# Mutating an antibody Fv against the putative acetyltransferase SACOL2570

The target is the bacterial putative acetyltransferase SACOL2570: MYLLAYIREYAWVGAGATILPGVCIGRHAIVGAGSVVTKDVPDYAVAVGNPAKVIKMLDKEKFQED

The starting Fv, numbered sequentially along each chain: VH: QVQLVQSGAEVKKPGASVKVSCKASGYTFGAHFMTWVRQAPGQGLEWMGWIFPAIGLTNYAQRLQGRVTMTTDTSTSTAYMELRSLRSDDTAVYYCARLDLQFSGNPGEALDPWGQGTLVTVSS VL: DIQMTQSPSSLSASVGDRVTITCRASQSVYDQVNWYQQKPGKAPKLLISAASGLQSGVPSRFSGSGSGTDFTLTISSLQPDDFATYYCQQTYYDPDTFGQGTKLEIK

None of these binders has been made or tested, so every structure and binding effect is a prediction.

## 1. Heavy-chain G108I and light-chain Y92A

Heavy-chain G108 grazes target I55. Light-chain Y92, in CDR-L3, lies against target V54, I55 and M57, and its backbone hydrogen-bonds to that of M57. Together, G108I and Y92A are predicted to disfavor binding. No reliable pose emerges; losing the ring or crowding the glycine site could be responsible.

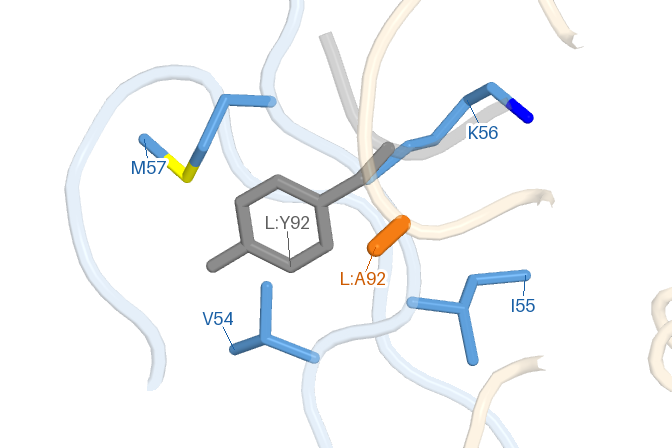
Light-chain Y92A near target V54, I55, K56 and M57, with the old side chain gray, the new one orange and target residues blue. The close-ups each come from a single predicted structure, whose polar contacts are dashed; the discussion ignores those that don't recur across predictions.

## 2. Heavy-chain P107M

Heavy-chain P107, in CDR-H3, rests on target G49. The P107M variant seems, in the model, to bind less strongly than the running best. Its placement is uncertain, but proline's rigidity may help shape this loop.

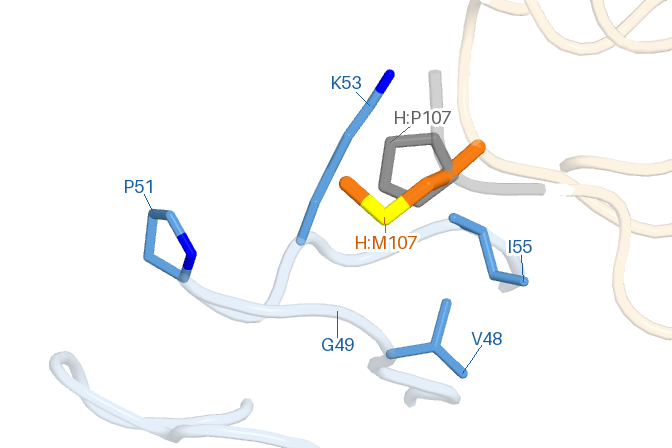
Heavy-chain P107M near target V48, G49, P51, K53 and I55.

## 3. Heavy-chain F33R

Heavy-chain F33, in CDR-H1, contacts target I30, V46 and L58. Compared with the running best, the binder carrying F33R shows a large loss of predicted affinity. It has no dependable pose, plausibly because this hydrophobic patch cannot compensate a buried charge.

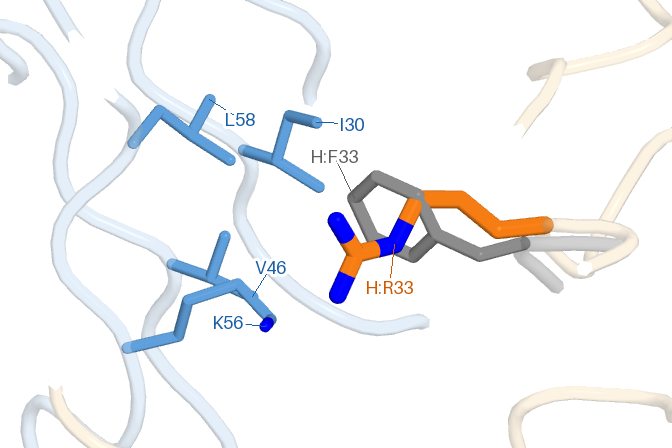
Heavy-chain F33R, overlaid on the earlier design's pose, near target I30, V46, K56 and L58.

## 4. Light-chain D94N

Light-chain D94, in CDR-L3, touches target L58 and shares a backbone hydrogen bond with target M57. With D94N in place, the binder is expected to fall far short of the running best. The pose is unresolved. Asparagine could in principle keep both contacts, so they do not explain the drop; the lost charge may.

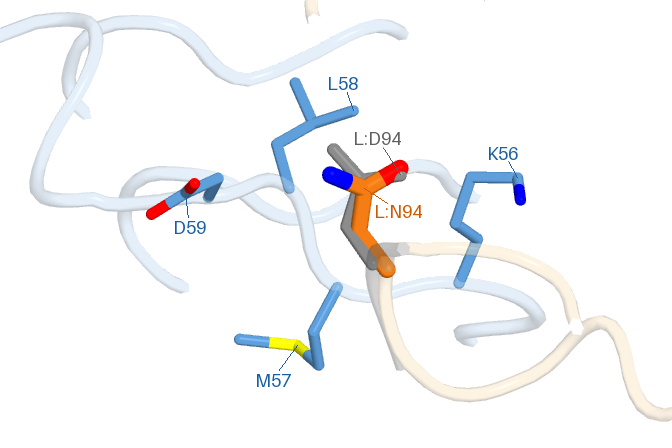
Light-chain D94N near target K56, M57, L58 and D59.

## 5. Heavy-chain I55L

Heavy-chain I55, in CDR-H2, only brushes target W12. In predicted binding, I55L puts the binder on par with the running best. Leucine settles more fully against W12, apparently to little benefit, and the mutation is not kept.

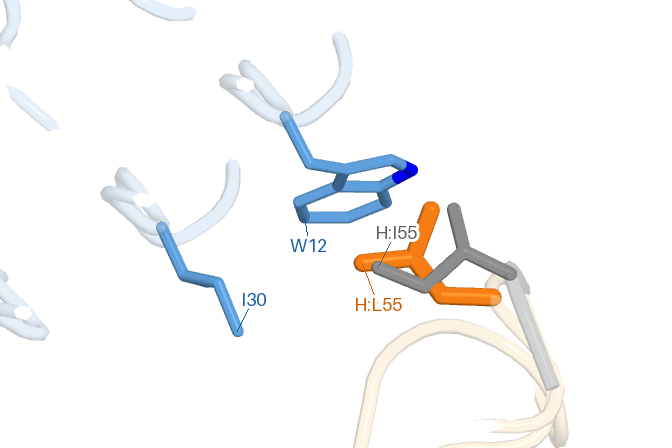
Heavy-chain I55L near target W12 and I30.

## 6. Heavy-chain L101Y and light-chain Q32N

Heavy-chain L101, in CDR-H3, contacts target V48, and light-chain Q32, in CDR-L1, contacts target I55. Carrying L101Y and Q32N, the binder is modelled to bind like the running best. Tyrosine keeps the V48 contact, the shorter asparagine scarcely reaches I55, and the heavy-chain P107 backbone gains a hydrogen bond to target K53. These changes may cancel, and neither mutation is retained.

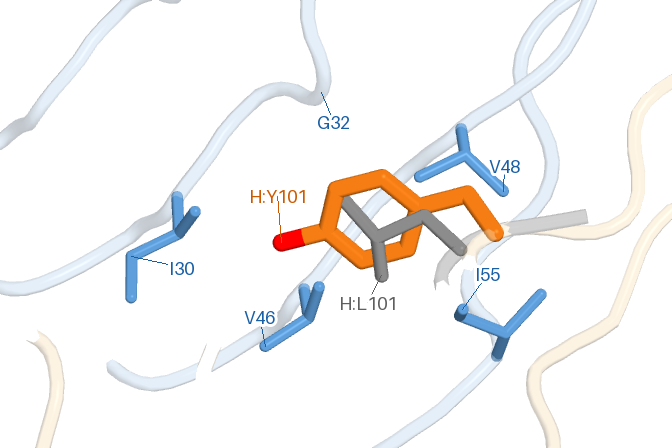
Heavy-chain L101Y near target I30, G32, V46, V48 and I55.

## 7. Heavy-chain N59P and light-chain Y92R

Heavy-chain N59, in CDR-H2, touches target K62, while light-chain Y92 covers target V54, I55 and M57. N59P with Y92R has a roughly neutral influence on predicted binding, and the running best stands.

Proline still touches K62. Arginine keeps the M57 backbone bond and trades the ring's packing for a hydrogen bond to the V54 backbone. Light-chain Y93 now meets M57, while heavy-chain F33 and A54 lose target L58 and W12, respectively. The new contacts may offset the lost ones.

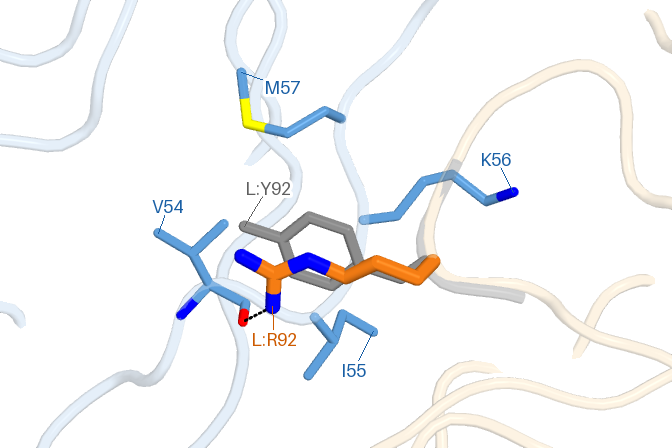
Light-chain Y92R near target V54, I55, K56 and M57.

## 8. Heavy-chain F103N and light-chain D94K

Heavy-chain F103, in CDR-H3, lies across target G34, S35, V48 and G49; light-chain D94 meets target M57 and L58. The variant with F103N and D94K is predicted to bind far less strongly than the running best. No trustworthy pose results. Removing a ring from a glycine-rich surface and reversing a charge near target K56 could both contribute.

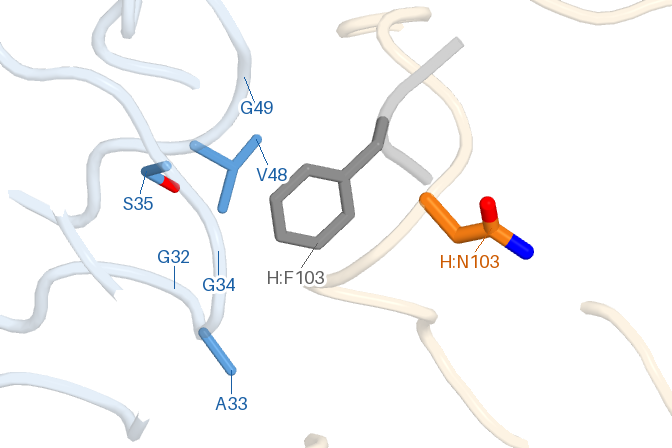
Heavy-chain F103N near target G32, A33, G34, S35, V48 and G49.

## 9. Heavy-chain H32N and light-chain Y92F

Heavy-chain H32, in CDR-H1, makes no lasting target contact, whereas light-chain Y92 lies along target V54, I55 and M57. Compared with the running best, the binder carrying H32N and Y92F gains predicted affinity, and both mutations carry forward.

Asparagine likewise has no stable contact. Phenylalanine preserves tyrosine's interactions and adds packing against target K56, although heavy-chain F33 loses target L58. A less polar ring may suit this strand, but the two mutations' effects cannot be separated.

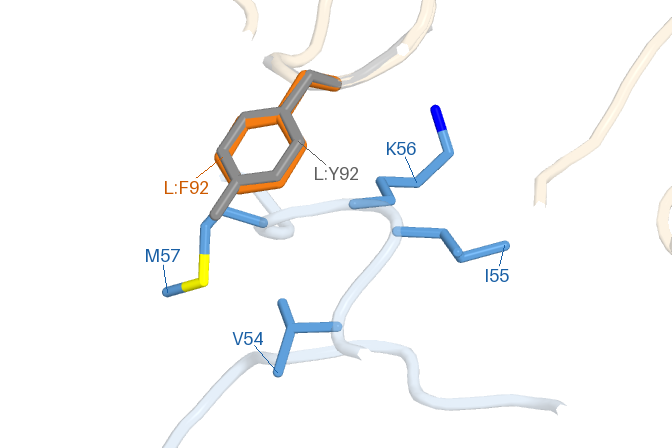
Light-chain Y92F near target V54, I55, K56 and M57.

## 10. Light-chain Q32A and F92D

Light-chain Q32 touches target I55, and light-chain F92 spans target V54 through M57. With Q32A and F92D in place, the binder is predicted to greatly underperform the running best. Its pose is undetermined. Both mutations shrink side chains around target I55, and aspartate probably also pays to bury its charge.

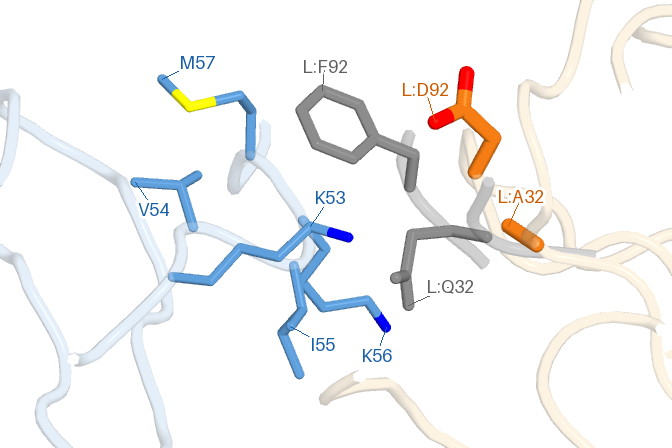
Light-chain F92D and Q32A near target K53, V54, I55, K56 and M57.

## 11. Light-chain D96E

Light-chain D96, in CDR-L3, forms a salt bridge with target K56. In computed binding, D96E makes the binder superior to the running best, and it is kept. The bridge persists, while heavy-chain F103 loses target S35. The longer glutamate may reach the lysine more comfortably, though the contacts alone do not explain the gain.

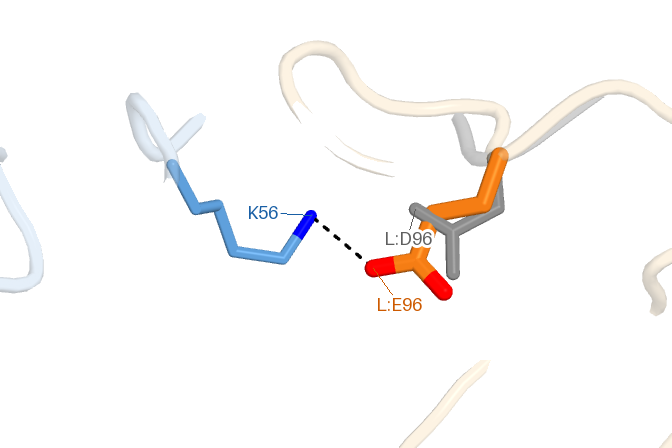
Light-chain D96E near target K56.

## 12. Heavy-chain L57R

Heavy-chain L57, in CDR-H2, leans on F63 in a target helix. Carrying L57R, the binder is predicted to bind better than the running best and takes its place. Arginine retains the F63 contact and adds a salt bridge to target D66. Its hydrocarbon stem probably stands in for leucine while its charged tip reaches the acid.

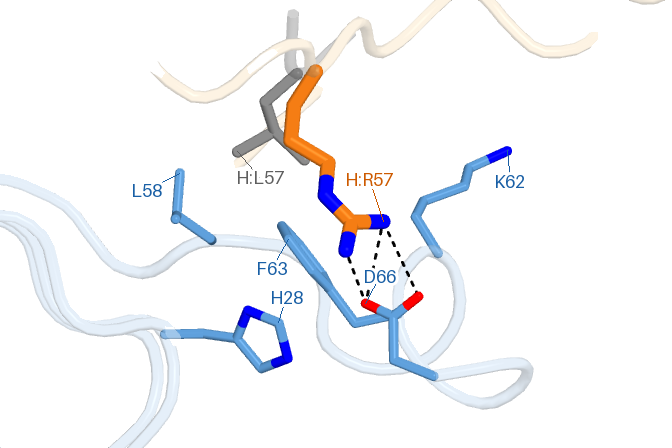
Heavy-chain L57R near target H28, L58, K62, F63 and D66.

## 13. Light-chain D94N

In the current running best, light-chain D94 forms a salt bridge with target K56. Here D94N is predicted to strongly disfavor binding. Asparagine makes only a hydrogen bond to K56, and heavy-chain W50 gains contact with that lysine. Because the two side chains are so similar in size, charge is the likely explanation.

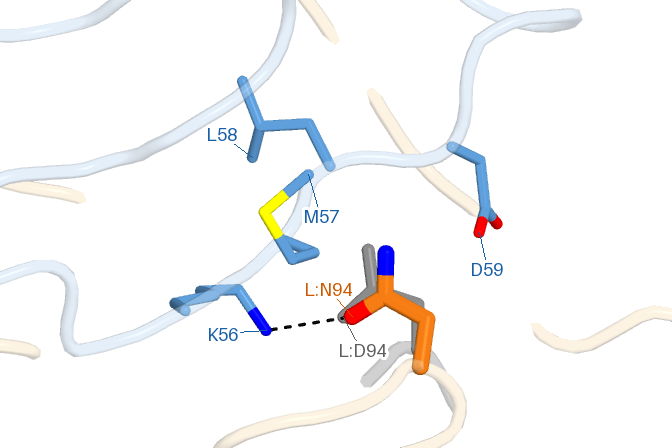
Light-chain D94N near target K56, M57, L58 and D59.

## 14. Heavy-chain I55N and R57T

Heavy-chain I55 now sits against target W12, and heavy-chain R57 engages target F63 and D66. The mutant with I55N and R57T seems, in the model, to bind far less strongly than the running best.

Asparagine lets go of W12, and threonine keeps F63 but loses the salt bridge. Other heavy-chain contacts shift: F33 gains target I30, N106 bonds to target K53, and L101 loses target V46. Heavy-chain F103 leaves target N50 and exchanges its backbone bond with target A33 for packing. The losses in CDR-H2 probably dominate, though neither mutation is tried alone.

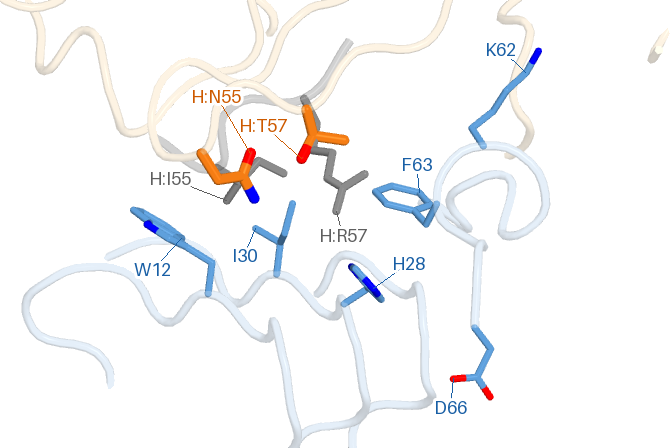
Heavy-chain R57T and I55N near target W12, H28, I30, K62, F63 and D66.

## 15. Heavy-chain L101D and light-chain D94S

Heavy-chain L101 contacts target V46 and V48, while light-chain D94 pairs with target K56. In predicted binding, L101D with D94S makes the binder far inferior to the running best. No convincing pose emerges. Placing an acid against valines and removing one beside a lysine are both plausible costs.

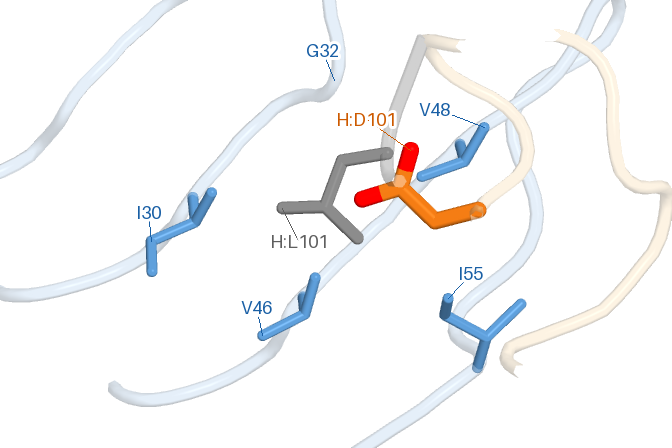
Heavy-chain L101D, overlaid on the earlier design's pose, near target I30, G32, V46, V48 and I55.

## The final design and what the predictions favor

The overall best is mutant 12, which carries heavy-chain H32N and L57R with light-chain Y92F and D96E. Its interface is confidently modelled, and its predicted binding is far better than that of the starting design.

Its sequence: VH: QVQLVQSGAEVKKPGASVKVSCKASGYTFGANFMTWVRQAPGQGLEWMGWIFPAIGRTNYAQRLQGRVTMTTDTSTSTAYMELRSLRSDDTAVYYCARLDLQFSGNPGEALDPWGQGTLVTVSS VL: DIQMTQSPSSLSASVGDRVTITCRASQSVYDQVNWYQQKPGKAPKLLISAASGLQSGVPSRFSGSGSGTDFTLTISSLQPDDFATYYCQQTFYDPETFGQGTKLEIK

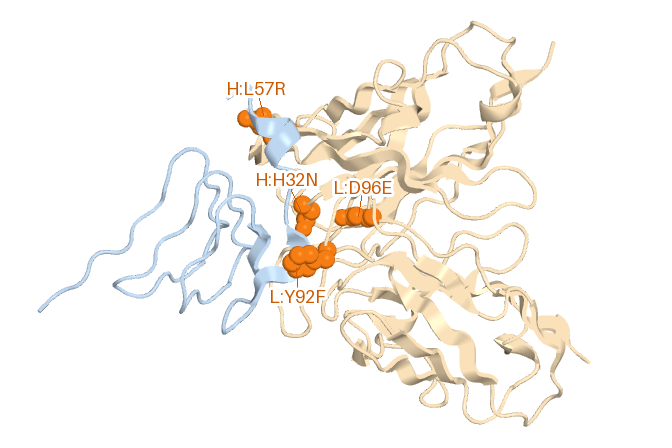
The final complex, with the target pale blue, the binder pale orange and side chains that differ from the start as orange spheres.

The predictions favor acids around target K56, supplied by light-chain D94 and E96 and heavy-chain E109. The evidence for charge is clearest at light-chain 94, and glutamate is preferred to aspartate at light-chain 96. Along target V54 to M57, they favor a large side chain at light-chain 92. Phenylalanine appears in the best design and arginine seems tolerated, though every change here comes with a second mutation.

On the heavy chain, they favor hydrophobic side chains: F33 and L101 on the patch of target I30, V46, V48 and L58, isoleucine or leucine at 55 beside target W12, and F103 over target G34 and G49. They also favor proline at heavy-chain 107, and arginine at heavy-chain 57 to reach both target F63 and D66. The changes to avoid are neutralizing light-chain D94, charging the hydrophobic patch and, judging from paired mutations, replacing contacting rings with small side chains.